Q: How does a small helical binder grip a surface where greasy leucines sit beside negatively charged glutamates? That is the problem at this site on Protein DDI1 homolog 2.

The target is: MGHHHHHHHHHHSSGHIEGRHMLLTVYCVRRDLSEVTFSLQVDADFELHNFRALCELESGIPAAESQIVYAERPLTDNHRSLASYGLKDGDVVILRQ

The 63-residue starting minibinder is: SLTAAELVAIEKARFKRLLAILDYLHENVGIPRSEYERLLERVKEIHREALEKIEREDRERRQ

Modelled complex:
């Protein structure tokens, strides 16, 4: 019997969700060289591919055509969490098409 | 070159895909409700702007 039920958020540990989320600024450069900046509210545990999906929703740039750069390094492993790359609340990333 | 009708069909497919991505993030990843609502409005805006561009360029081509 799976007794591994989720007391999830019912015990309001979701308050810690609020304390673990990050507000990231995305500096976006499109194929036509136009530039736009937007913010995304993300969980530190997000895997990179979920972050790419959020960027696509905001920018319209297909995830398959995007490069995400943080601290001058491309982020390439879609299964790593944002926190594992060292991203923190208030950080800036570059989204290039 | 693609016709306006073909471009609209491609745009409708993109719109459906973006909605599916948002649905996935909502149901499986659990993005905050405020972020979901904001992104939904952003996806609608992307869609509307794309359709307006197609219509404008089609009108210009016919002139």

A: It lays two helices against the site. All structures and binding effects here are computed, not measured. Changes always concern binder residues, and the partners they touch belong to the target.

Q: In helix 1, Leu18 rests against Glu56 and Leu57, and Leu25 against Asn50, Ala53 and Leu54. What's the predicted effect of Leu18 to Ile with Leu25 to Met?

A: Negative, strongly, with no reliable binding arrangement. Both replacements are hydrophobic, so shape may matter, though neither can be singled out.

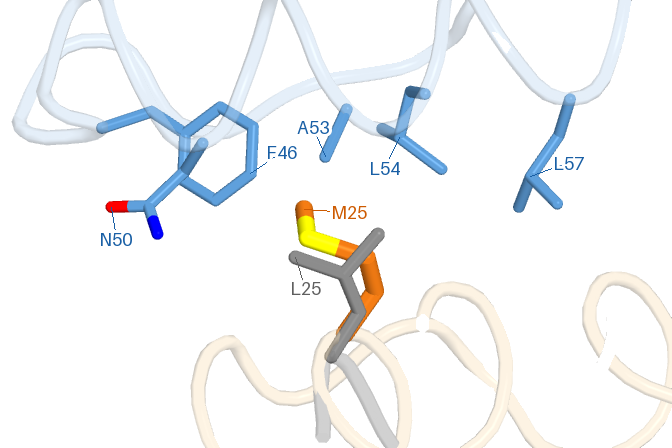
Leu25 to Met, old side chain gray and new orange, with target Phe46, Asn50, Ala53, Leu54 and Leu57 in blue. Each close-up shows one of several predicted models, with close polar atoms joined by dashes; the text follows the consensus of the predictions, so the two can differ.

Q: Leu22 touches Leu57, while helix 2's Arg42 lies against Glu58 and hydrogen-bonds to its backbone. Is Leu22 to Ile with Arg42 to Met expected to weaken binding?

A: Yes, a large drop is predicted, with no convincing placement. Methionine's side chain cannot donate that hydrogen bond, which may contribute.

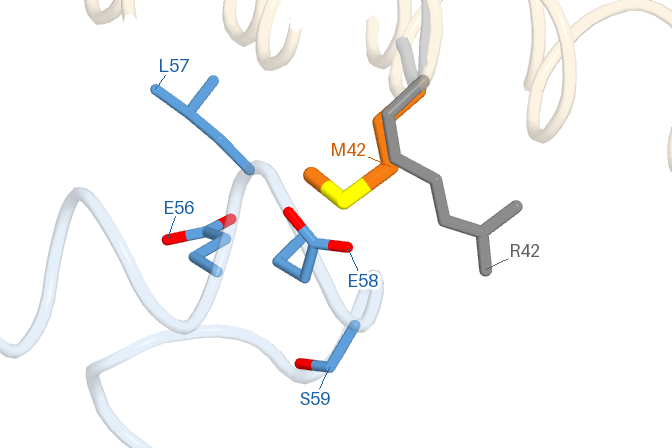
Arg42 to Met, overlaid on the earlier pose, near target Leu57 and Glu58.

Q: At those same Leu25 and Arg42 contacts, is predicted binding up, down or flat after Leu25 to Met with Arg42 to Tyr?

A: Down sharply, and the docking is uncertain. Losing leucine's shape or arginine's charge could be responsible.

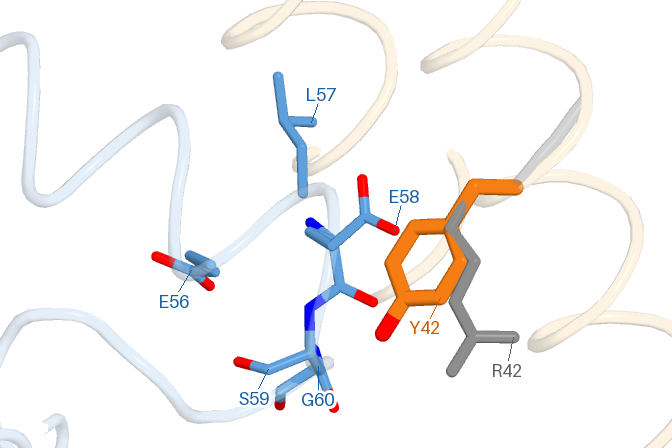
Arg42 to Tyr, overlaid on the earlier pose, near target Glu58 and Ser59.

Q: Tyr24 in helix 1 grazes His49 and Asn50; Glu35 in helix 2 grazes Leu40 and Gln41. What's the predicted effect of Tyr24 to Phe with Glu35 to Lys?

A: Strongly negative. No dependable complex emerges, which such light contacts don't explain.

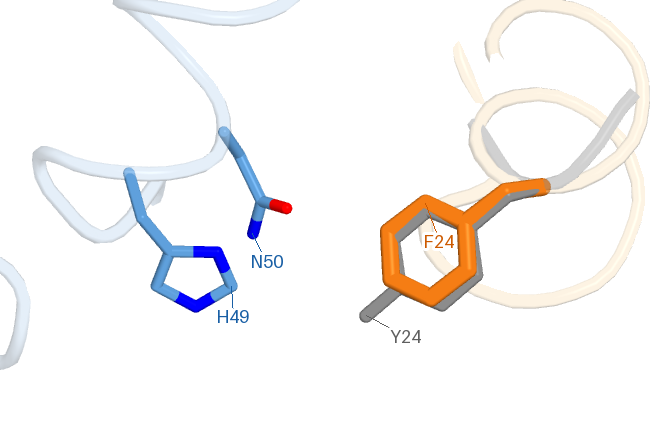
Tyr24 to Phe, overlaid on the earlier pose, near target His49 and Asn50.

Q: In helix 1, Arg14 brushes Gly60, Arg17 forms a salt bridge with Glu56, and Leu22 meets Leu57. Is binding expected to suffer from Arg14 to Glu, Arg17 to His and Leu22 to Ala, plus Glu35 to Arg near Leu40?

A: Yes, it is predicted to be far weaker, with no settled position. A lost charge pair and less cover for Leu57 are plausible causes.

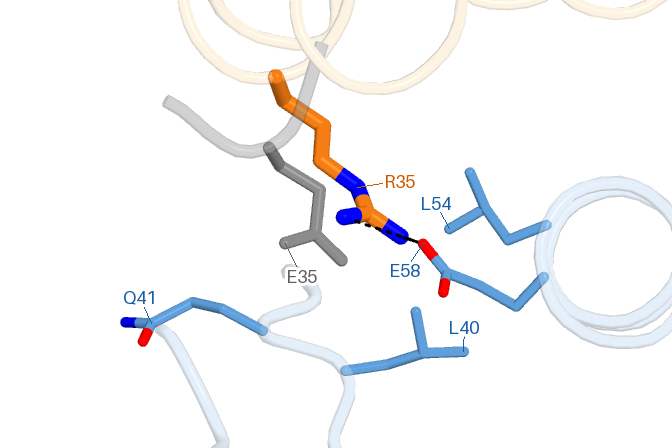
Glu35 to Arg, with target Leu40, Gln41, Leu54 and Glu58.

Q: Ser34 has no steady partner, and neighboring Glu35 only skims Leu40 and Gln41. Up, down or flat: modelled binding after Ser34 to Glu with Glu35 to Met?

A: Up greatly, making this the current lead. Met35 settles against Gln41, Ile21 reaches Glu56, and Tyr24 hydrogen-bonds to Asn50. Uncharged methionine may suit this partly greasy patch, though Glu34 could help without making contact.

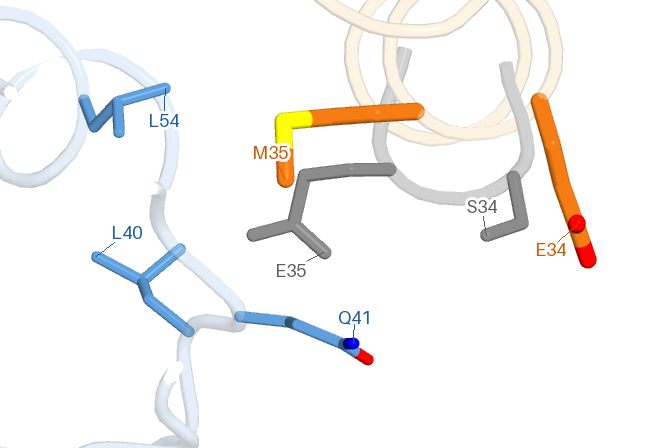
Glu35 to Met and Ser34 to Glu, with target Leu40, Gln41 and Leu54.

Q: Thr3, in a loop, lacks a partner; Leu18 lies against Glu56 and Leu57. What's the predicted effect of adding Thr3 to Ser and Leu18 to Arg?

A: Positive, and both carry forward. Arg18 keeps those contacts, adding a salt bridge to Glu56 and a hydrogen bond to Gly60's backbone, the likely source of the gain. Met35 reaches Leu54, although Ile21 and Leu25 lose some packing.

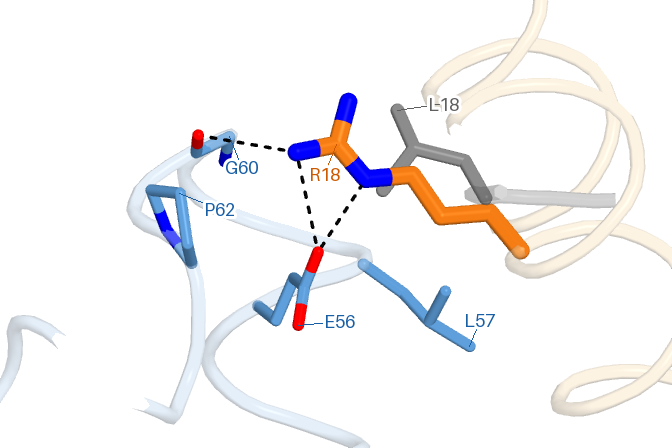
Leu18 to Arg, with target Glu56, Leu57, Gly60 and Pro62.

Q: Tyr24 now only brushes His49 and Asn50, while Met35 nestles against Leu40 and Leu54. Would Tyr24 to Phe with Met35 to Lys be expected to weaken the current lead?

A: Yes, greatly. Phe24 grazes Asn50, and Lys35 trades the leucine contacts for a hydrogen bond to Gln41's backbone, probably a poor exchange.

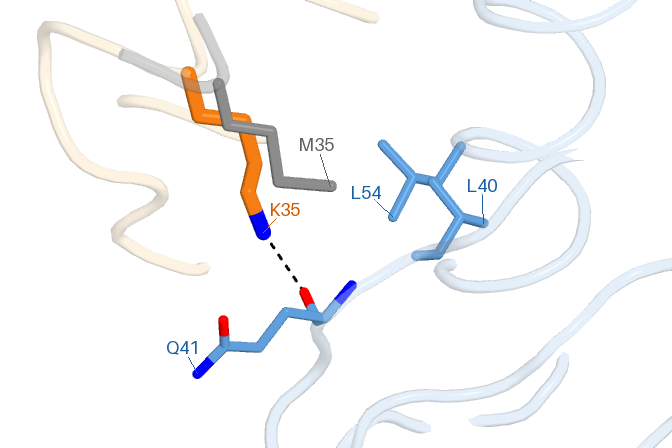
Met35 to Lys, with target Leu40, Gln41 and Leu54.

Q: Along helix 2, Met35 covers those leucines and Leu39 meets Leu57. Is computed binding up, down or flat after Met35 to Arg with Leu39 to Lys?

A: Far down, without a credible docked structure. Placing charges against hydrophobic side chains is probably costly.

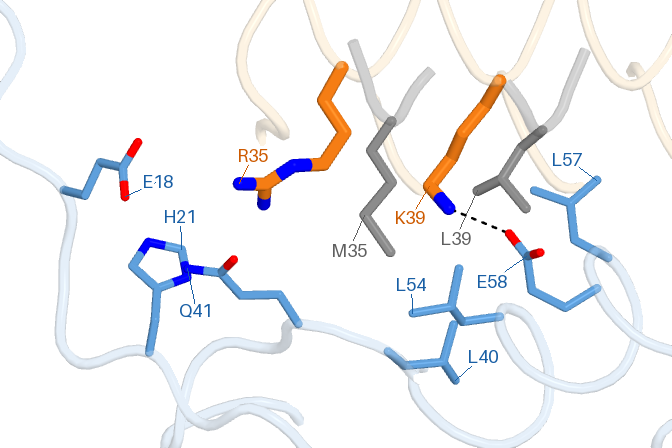
Leu39 to Lys and Met35 to Arg, with target Leu40, Leu54, Leu57 and Glu58.

Q: In the current lead, Arg14 just reaches Pro62 and Glu65, and Arg17 only grazes Glu56. What's the predicted effect of Arg14 to Leu with Arg17 to Ile?

A: Neutral, so neither is kept. The replacements make no lasting contact, but there is apparently little to lose.

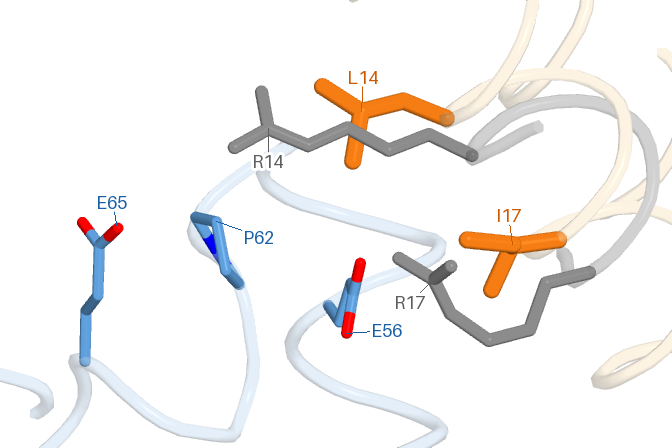
Arg17 to Ile and Arg14 to Leu, with target Glu56, Pro62 and Glu65.

Q: Arg14 has those same faint contacts; Leu7 and His26 in helix 1 and Tyr36 in helix 2 have no steady ones. Is a candidate with Leu7 to Lys, Arg14 to Glu, His26 to Tyr and Tyr36 to Lys expected to bind less well?

A: No, it is predicted to bind better, and it becomes the current lead. The contacts don't explain it: Glu14 sits near the like-charged Glu56, the other three find no partner, and Arg18 loses its packing against Glu56 while keeping the salt bridge.

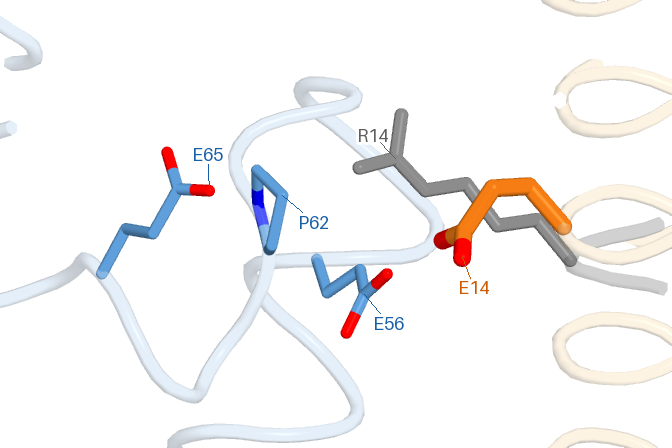
Arg14 to Glu, with target Glu56, Pro62 and Glu65.

Q: Arg18 engages Glu56, Leu57 and Gly60, and Tyr24 now hydrogen-bonds to Asn50. Up, down or flat: predicted binding after Arg18 to Phe with Tyr24 to Thr?

A: Down steeply. Phe18 lies against Glu56 and Leu57, Thr24 loses Asn50, and the binder's Ile46 leaves Gly60. The missing polar bonds probably matter.

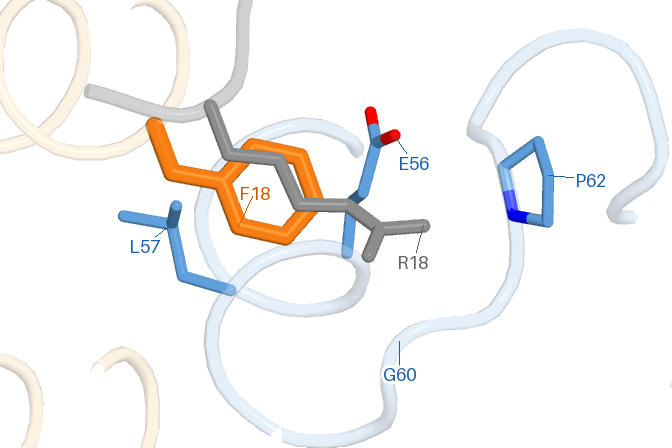
Arg18 to Phe, with target Glu56, Leu57, Gly60 and Pro62.

Q: Arg17 again has its salt bridge to Glu56, and Val43 in helix 2 touches Leu57. What's the modelled effect of Arg17 to Asn with Val43 to Arg?

A: Very negative, with no trustworthy fit. Since an earlier candidate tolerates losing Arg17, albeit where its contact is faint, a bulky charge beside Leu57 is the likelier cause.

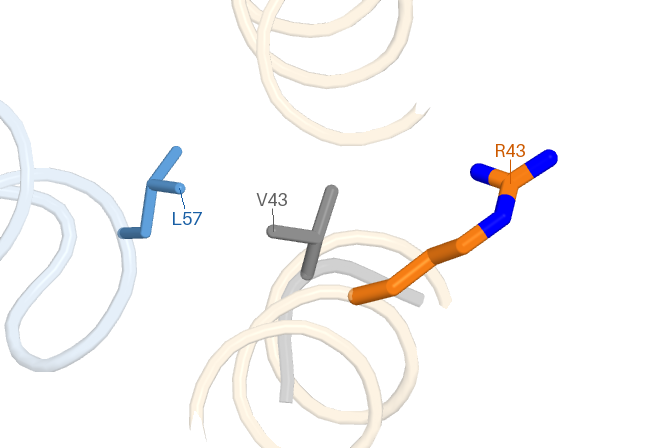
Val43 to Arg, overlaid on the earlier pose, near target Leu57.

Q: Tyr24 bonds to Asn50, while His47 in helix 2 has no regular partner. Is Tyr24 to Glu with His47 to Phe predicted to weaken binding?

A: No, comparable binding is expected, and the current lead stays. Neither new residue holds the target, though Met35 gains contact with Leu40. The Asn50 hydrogen bond seems dispensable here.

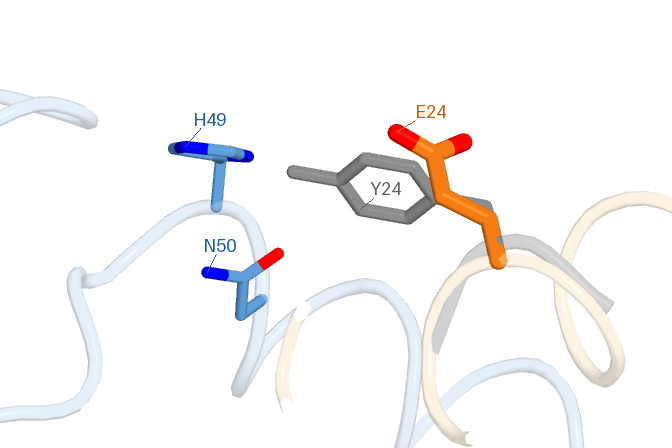
Tyr24 to Glu, with target His49 and Asn50.

Q: Arg17 pairs with Glu56, Tyr24 with Asn50 and Leu39 with Leu57; the loop's Pro32 is unpaired. Is predicted binding up, down or flat after Arg17 to His, Tyr24 to Asn, Pro32 to Ser and Leu39 to Glu?

A: Far down. His17 hydrogen-bonds to Glu56 and Ile21 regains Ala53, while Asn24 and Ser32 lack partners. Glu39 leaves Leu57 for Leu54 and Glu58, so lost hydrophobic cover and repulsion from Glu58 may both hurt.

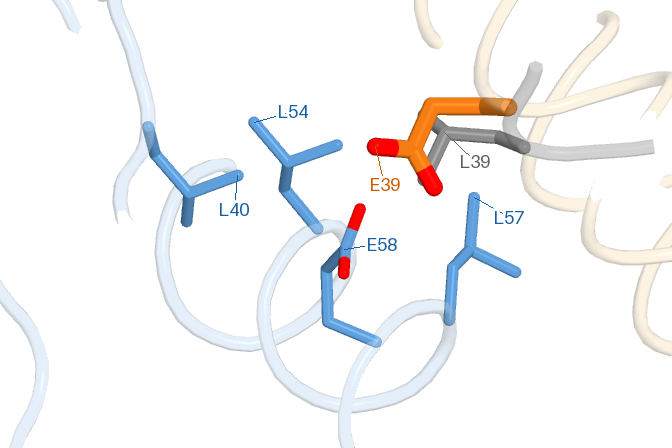
Leu39 to Glu, with target Leu40, Leu54, Leu57 and Glu58.

Q: Tyr24 meets Asn50 and Val43 meets Leu57, while loop residues Gly30 and Pro32 make no steady contact. What's the predicted effect of Tyr24 to Glu, Gly30 to Asn, Pro32 to Ser and Val43 to Leu?

A: Negative. Glu24 loses Asn50, Leu43 keeps Leu57, and Arg18 regains packing against Glu56. These contacts give no clear reason; replacing glycine and proline might disturb the loop.

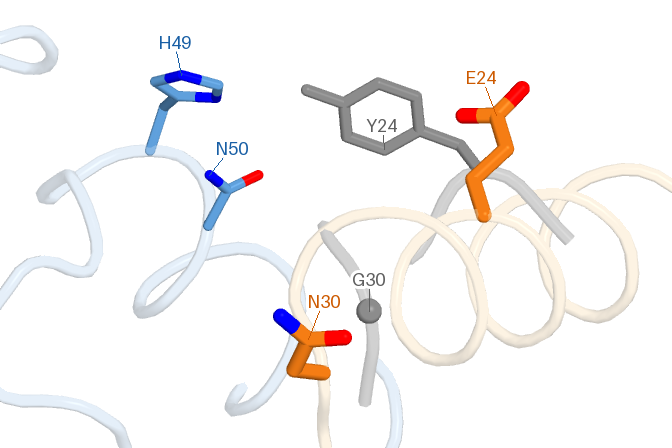
Gly30 to Asn and Tyr24 to Glu, with target His49 and Asn50.

Q: Leu25 sits against Asn50, Ala53 and Leu54, and Arg38 in helix 2 forms a salt bridge with Glu58. Would a candidate with Leu25 to Ala and Arg38 to Tyr be expected to bind less well?

A: Yes, a steep loss is predicted, with no clear binding mode. Alanine probably leaves a gap, and tyrosine cannot replace the charge.

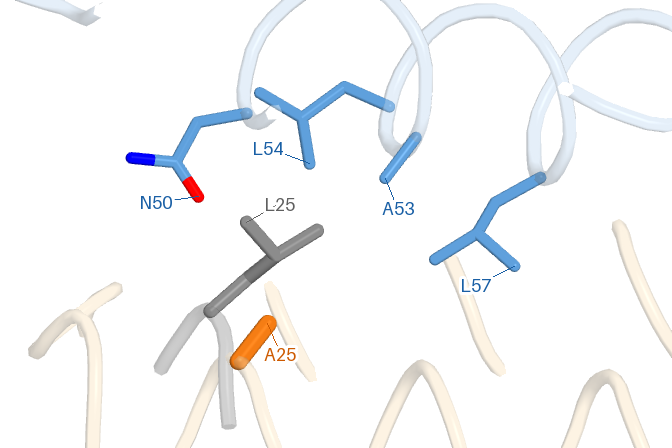
Leu25 to Ala, with target Asn50, Ala53, Leu54 and Leu57.

Q: Arg18 holds Glu56, Leu57 and Gly60, whereas Arg33 in helix 2 holds nothing steadily. Up, down or flat: computed binding after Arg18 to Thr with Arg33 to Lys?

A: Down. Lys33 stays unengaged, and Thr18 keeps only Leu57, presumably being too short and lacking the charge for the rest.

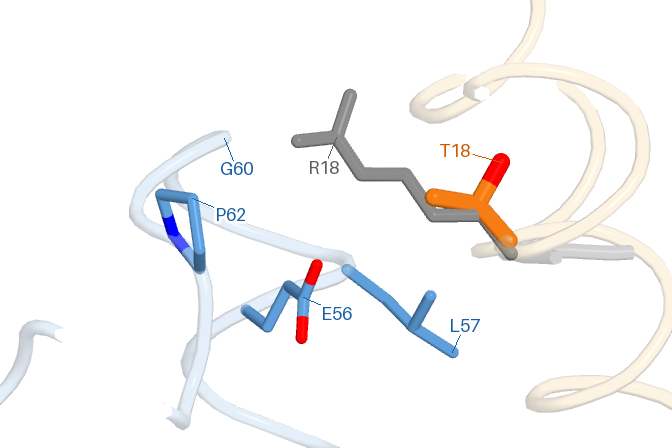
Arg18 to Thr, with target Glu56, Leu57, Gly60 and Pro62.

Q: One helical turn from Arg18 and those contacts, Ile21 also touches Leu57. What's the predicted effect of Arg18 to Glu with Ile21 to Val?

A: Negative. Both still reach Leu57, but Glu18 likely repels Glu56, and Tyr24 loses its bond to Asn50.

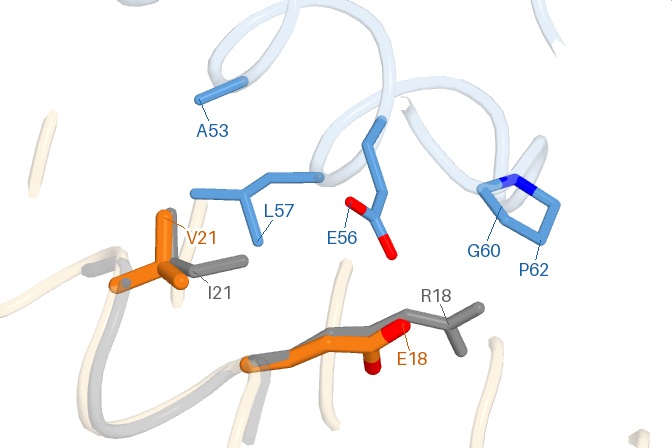
Arg18 to Glu and Ile21 to Val, with target Ala53, Glu56, Leu57 and Gly60.

Q: Which design comes out best overall?

A: The one carrying Ser3, Lys7, Glu14, Arg18, Tyr26, Glu34, Met35 and Lys36. It is predicted to bind far better than the start, with a confidently modelled interface.

Its sequence is: SLSAAEKVAIEKAEFKRRLAILDYLYENVGIPREMKERLLERVKEIHREALEKIEREDRERRQ

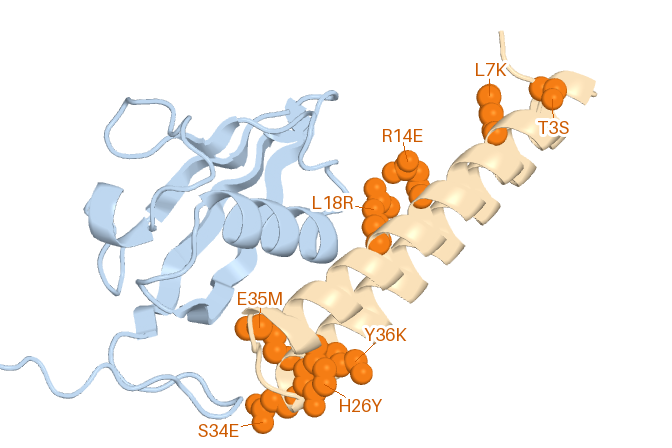
The final complex, target pale blue and binder pale orange, with side chains that differ from the start as orange spheres.

Q: So what does this target want from a binder?

A: The predictions favor a hydrophobic center edged with positive charge. The binder's Ile21, Leu22, Leu39 and Val43 surround target Leu57, Leu25 covers Ala53 and Leu54, and Val29 and Ile31 meet Phe46. Arginines at 17, 38 and 42 face the target's Glu56 and Glu58. Arginine looks especially apt at 18, where one side chain supplies packing, a salt bridge and a backbone hydrogen bond. Methionine appears preferable to a charge at 35, although its contacts vary.

Because the changes come in groups, individual roles remain inferences. Still, the predictions favor keeping charges out of positions 39 and 43, preserving the leucines at 22 and 25, and avoiding the loss of arginine at 18, 38 or 42.